The target is a putative pterin-4-alpha-carbinolamine dehydratase from Alphaproteobacteria.

Target sequence: MPHATPLTDEQRAELGQDHPHWTAVEGRDALTCRFTGANFIHAWGFMSAVALEAEKLNHHPEWSNVYKTVDITLTTHDTGGLSNLDQRLIAKIDALANRLGLTIVGGGPAAGQGG

Starting binder sequence: QTWKEVAKEAAEYASDNLKVMLKEFAKEFRKLFEAEGGSSEKEFDREIKVHLRAILQSFKEDQ

The predicted pose of the binder on its target:
């Protein structure tokens, strides 16, 4: 069973550099990202691949799907925020999106892309 | 290489629970493919293999 540990400041910086489309959620120590597929089966197939990785890690996202759009949010309740499990799952999700050809739309702070 | 061969390969990296999930994935993929008007086994094979190969590669990276 994977053990969740809170992210250090260094790990947070690495996560931001490696996965820049994931953005902070207001009021929570959580990251969120939007993905779009070409059609519903493309988006659903992506979600299914993510679900398999989530189950393998025993760490599951907060997410929603509307047609070809998938919104994924990650945090770890046991640690009160972002943990190593979130970082590992984010890496899997981005890799799957790239392999499957989904558009990684991202989500950023409304004002804060430059800073 | 057929989609069944790719799925079998992915299952070799999967726990019993993940094997069940892979089988259900293939069943639901076919239902969705048919619901969107798909009828060609060749097209089904091509489309599902894209997903199955991505899953296989993801599983292999965590060996």

All structures here are predicted, and the binding outcomes are computed from them rather than measured.

## Design 1: F33->H

The starting binder is the first template, and its F33, on helix 2, only grazes target I41. What does F33->H do?

Prediction: Binding is greatly reduced, and the binder cannot be placed reliably. So light a contact does not explain this, though the phenylalanine may support the binder's own fold.

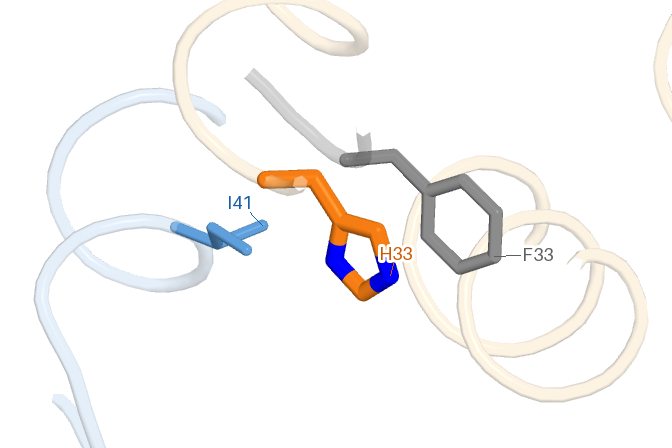
F33->H beside target I41, with the old side chain gray, the new one orange and target residues blue. The close-ups each come from a single predicted structure, whose polar contacts are dashed; some don't hold up in repeat predictions, and the text doesn't count them.

## Design 2: I55->F

Binder I55, on helix 3, rests against target A49 and L52. How does I55->F fare?

Prediction: The modelled interaction gets much weaker, with no dependable arrangement of the two chains. The ring is probably too bulky for this spot.

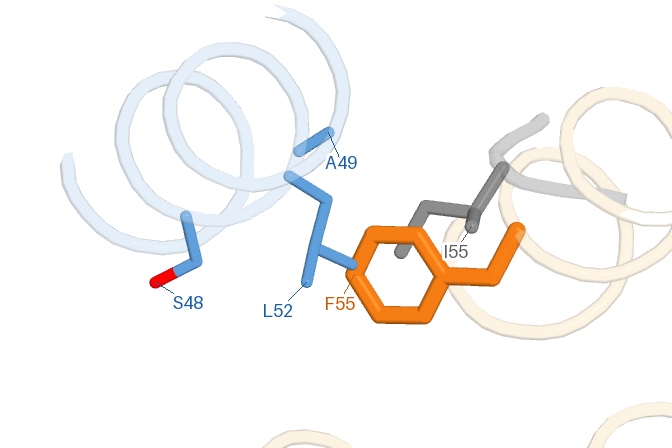
I55->F with target S48, A49 and L52.

## Design 3: F29->R

On helix 2, binder F29 meets target I41 and W44. What follows from F29->R?

Prediction: The mutation is computed to be highly unfavorable, and the binder's position becomes uncertain. A charge likely suits this hydrophobic patch poorly.

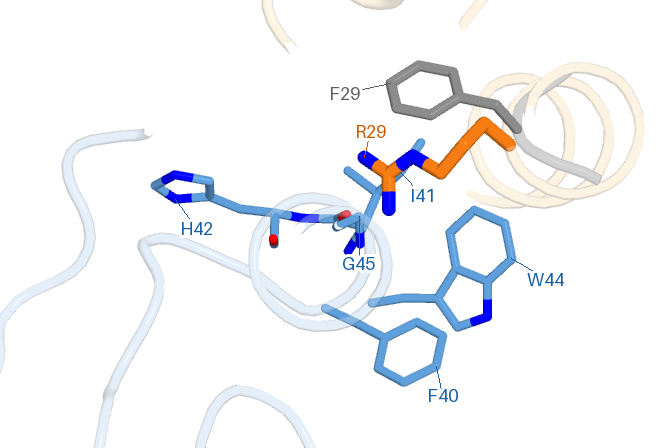
F29->R, laid onto the template's pose, near target I41 and W44.

## Design 4: L32->V

Binder L32, also on helix 2, touches target F40, I41 and W44. What is the effect of L32->V?

Prediction: This design is expected to bind more weakly. Valine keeps target F40 and I41 but loses W44, probably through its shorter reach. Elsewhere, binder M21 loses contact with target A51.

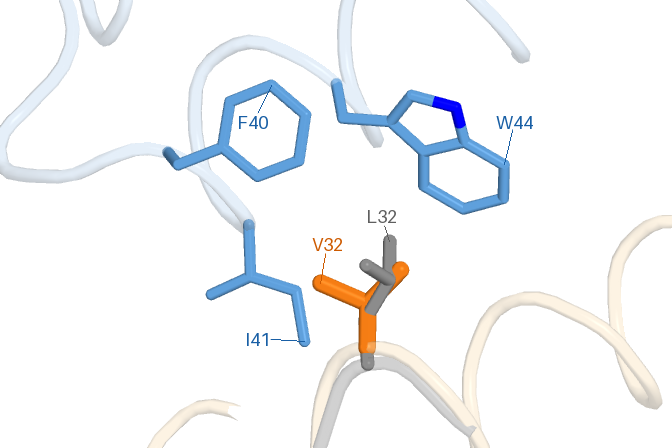
L32->V with target F40, I41 and W44.

## Design 5: F25->V

In helix 2, binder F25 lies against target W44 and S48. What happens with F25->V?

Prediction: Computed binding drops sharply, and no reliable complex emerges. Valine presumably cannot cover the surface that the flat ring does.

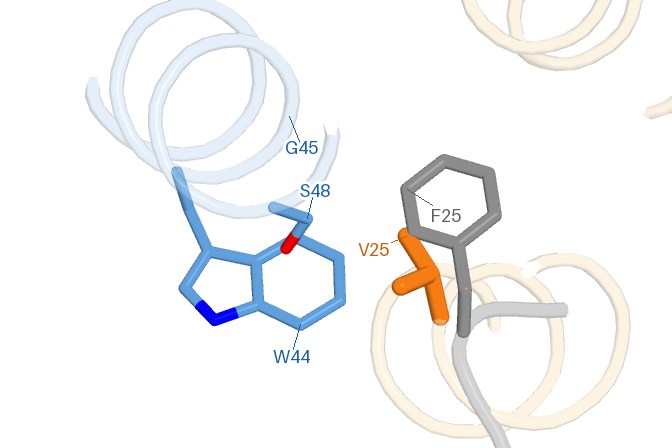
F25->V, overlaid on the template's pose, with target W44, G45 and S48.

## Design 6: N17->R

Binder N17, on helix 2, hydrogen bonds to target E55. How does N17->R compare?

Prediction: The modelled interaction gets stronger. Arginine lies along target E55 and forms a salt bridge with it, so charge pairing is the likely benefit. This design becomes the template.

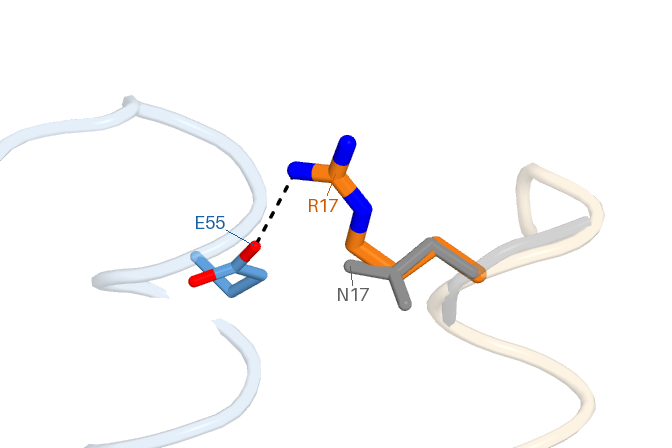
N17->R beside target E55.

## Design 7: L18->F

The next binder residue, L18, contacts target L52, E55 and K56. What comes of L18->F?

Prediction: The mutation is expected to be very harmful, and it leaves the docking uncertain. A rigid, wider side chain may crowd the target helix.

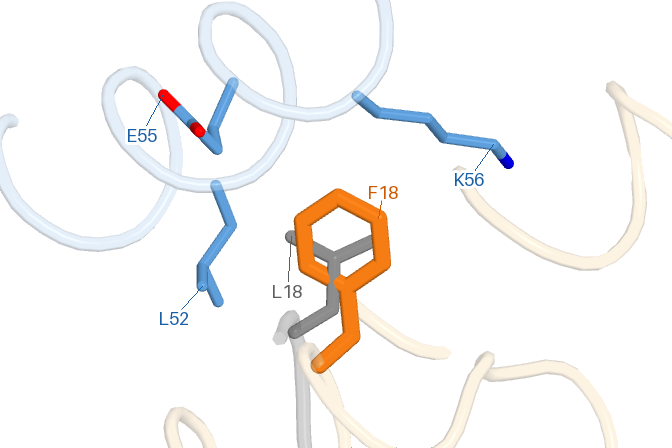
L18->F with target L52, E55 and K56.

## Design 8: D62->L

On helix 3 of the template, D62 forms salt bridges with target K56 and K92 but sits near the negative target E53. What does D62->L do?

Prediction: Modelled binding is much weaker, with no trustworthy placement. Losing the salt bridges probably outweighs any relief from repulsion.

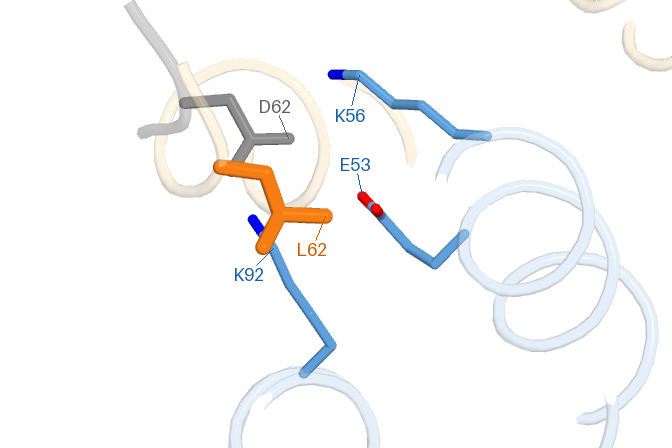
D62->L, laid onto the template's pose, with target E53, K56 and K92.

## Design 9: D62->Y

How does D62->Y fare, putting a polar aromatic where the binder's aspartate pairs with target K56 and K92?

Prediction: It too is computed to be strongly unfavorable, and the complex is again uncertain. Both replacements are larger and neutral, suggesting that these lysines favor a compact, negative partner.

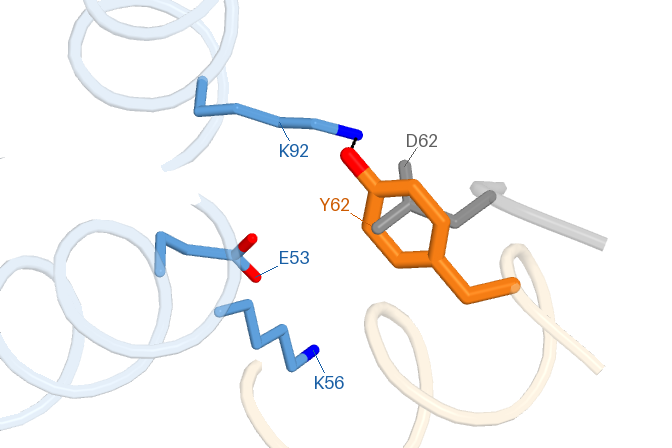
D62->Y with target E53, K56 and K92.

## Design 10: H51->F

Binder H51, on helix 3, sits against target G45 and L100. What changes with H51->F?

Prediction: This design is expected to bind more tightly. Phenylalanine keeps those contacts and adds target H42. A more hydrophobic ring may better cover the surface left open by the target's glycine. The mutation joins R17 in the template.

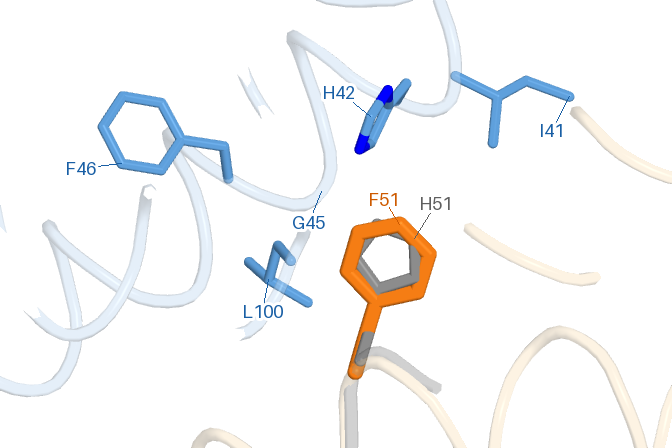
H51->F near target H42, G45 and L100.

## Design 11: F51->Y

The template's F51 touches target H42, G45 and L100. What is the effect of adding a hydroxyl with F51->Y?

Prediction: Computed binding is improved, and Y51 is carried forward. Tyrosine touches the same residues, so the contacts do not explain the gain.

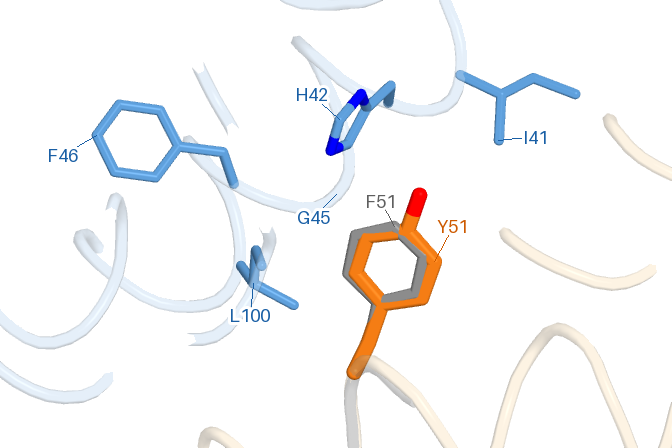
F51->Y near target H42, G45 and L100.

## Design 12: S58->R

Binder S58, on helix 3, hydrogen bonds to target E53 and has a backbone hydrogen bond with target K92. How does S58->R turn out?

Prediction: The modelled interaction gets far weaker, and the binder has no clear position. Although arginine could pair with glutamate, it is probably too long for the space serine occupies, and target K92 may repel it.

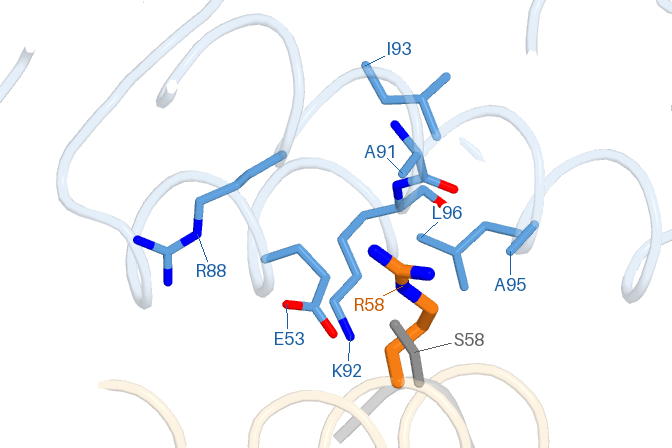
S58->R, overlaid on the template's pose, among target E53, K92 and L96.

## Design 13: M21->W

From helix 2, binder M21 reaches target A51, L52 and E55. What follows from M21->W?

Prediction: The mutation is computed to be very unfavorable. Tryptophan retains target A51 and L52 but loses E55. Flexible methionine may follow this surface better than a large, rigid ring.

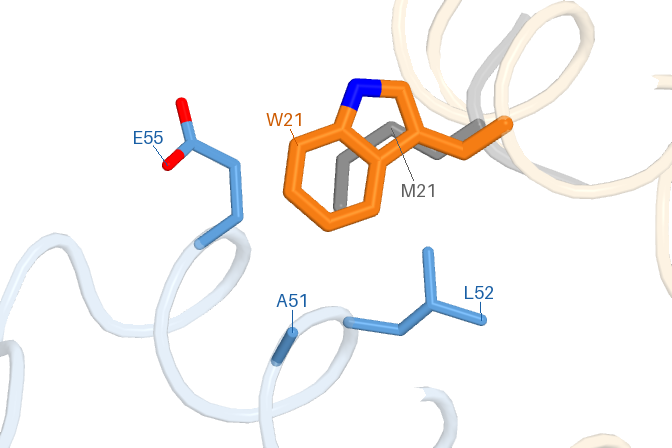
M21->W with target A51, L52 and E55.

## Design 14: F25->Y

The template's F25 contacts target W44 and S48. What happens with F25->Y?

Prediction: Modelled binding is greatly reduced. Tyrosine keeps both contacts, while binder M21 loses target A51. The hydroxyl may fit poorly and shift the helix. Together with the valine result, this suggests a need for a nonpolar ring.

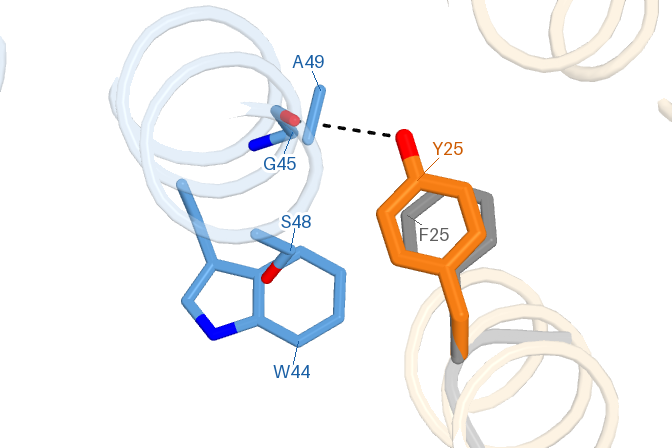
F25->Y with target W44, G45, S48 and A49.

## Design 15: Y51->Q

Binder Y51 lies against target H42, G45 and L100. How does Y51->Q compare?

Prediction: This design is expected to bind much more weakly. Glutamine keeps only target G45, and binder M21 loses target A51. A broad ring seems needed to span this patch.

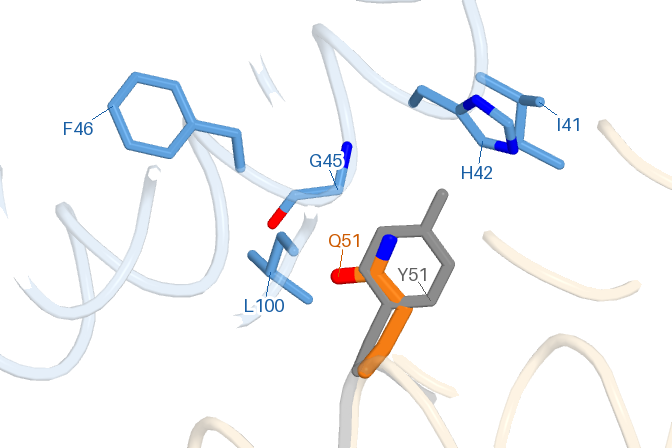
Y51->Q near target H42, G45 and L100.

## Design 16: F29->L

Binder F29 rests on target I41 and W44. What does F29->L do?

Prediction: The mutation is expected to be very harmful, with no convincing bound arrangement. Since leucine and arginine both fare badly, the ring's size and shape probably matter beyond hydrophobicity alone.

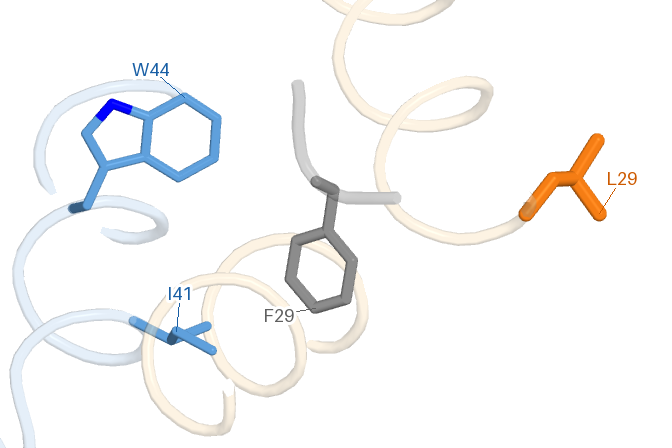
F29->L, laid onto the template's pose, with target I41 and W44.

## Design 17: L18->Q

The template's L18 touches target L52, E55 and K56. What comes of L18->Q?

Prediction: Computed binding is essentially unchanged, and the template keeps leucine. Glutamine loses target E55 but still touches L52 and K56, and it hydrogen bonds to the backbone of L52. Given the phenylalanine result, modest size may matter more here than polarity.

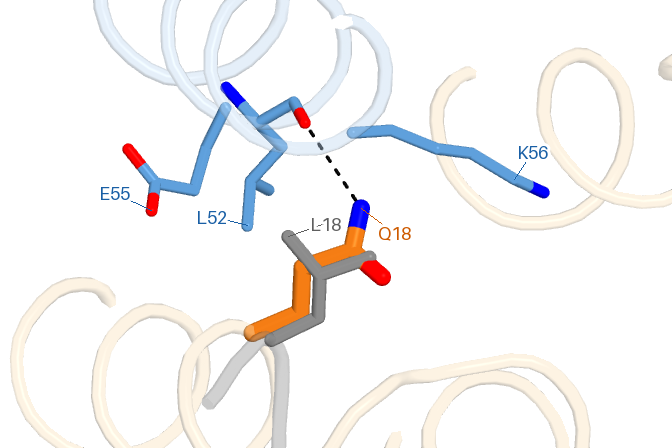
L18->Q with target L52, E55 and K56.

## Design 18: A14->M

Binder A14 lies in a loop and has no consistent contact with the target. How does A14->M fare?

Prediction: The mutation is expected to be helpful, and it enters the template. Methionine just brushes target L52. It may extend the hydrophobic surface, but so faint a contact hardly explains the gain.

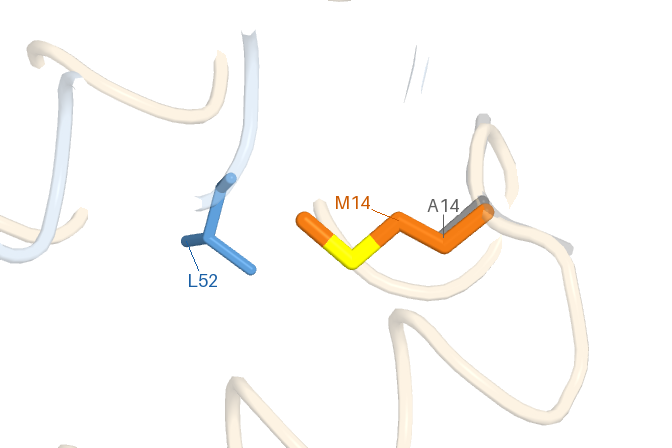
A14->M beside target L52.

## What the predictions favor

Design 18 is the best overall. It carries A14->M, N17->R and H51->Y, has a confidently modelled interface, and is predicted to bind far more tightly than the starting binder.

Final binder sequence: QTWKEVAKEAAEYMSDRLKVMLKEFAKEFRKLFEAEGGSSEKEFDREIKVYLRAILQSFKEDQ

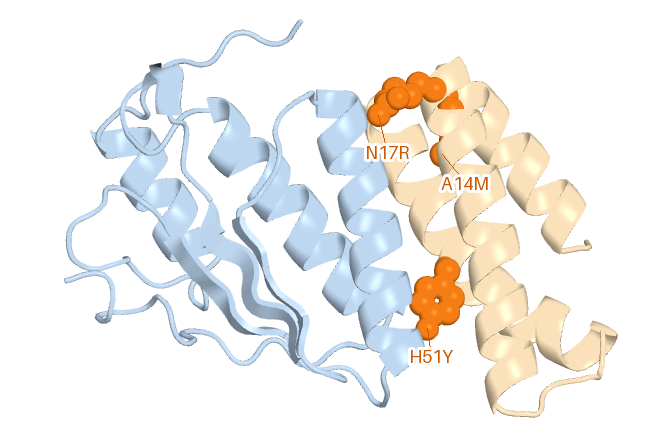
The final complex, with the target pale blue, the binder pale orange and side chains that differ from the start as orange spheres.

The predictions favor two binder helices covering the target's hydrophobic stretch around I41, W44 and L52. On the binder, they favor phenylalanine at 25 and 29, methionine at 21, leucine at 32 and isoleucine at 55. Position 51 prefers a ring, with tyrosine the best tried. Position 18 accepts leucine or glutamine, and methionine is preferred to alanine at 14.

Around this core, they favor matched polar partners: binder R17 with target E55, a small hydrogen-bonding binder S58 with target E53, and a negative binder D62 with target K56 and K92.

The binder changes they disfavor are added bulk at 18, 21, 55 or 58, smaller side chains at 25, 29 or 32, a hydroxyl at 25, a charge at 29, and loss of the ring at 51 or the charge at 62. They also favor keeping binder F33, even though it scarcely reaches the target.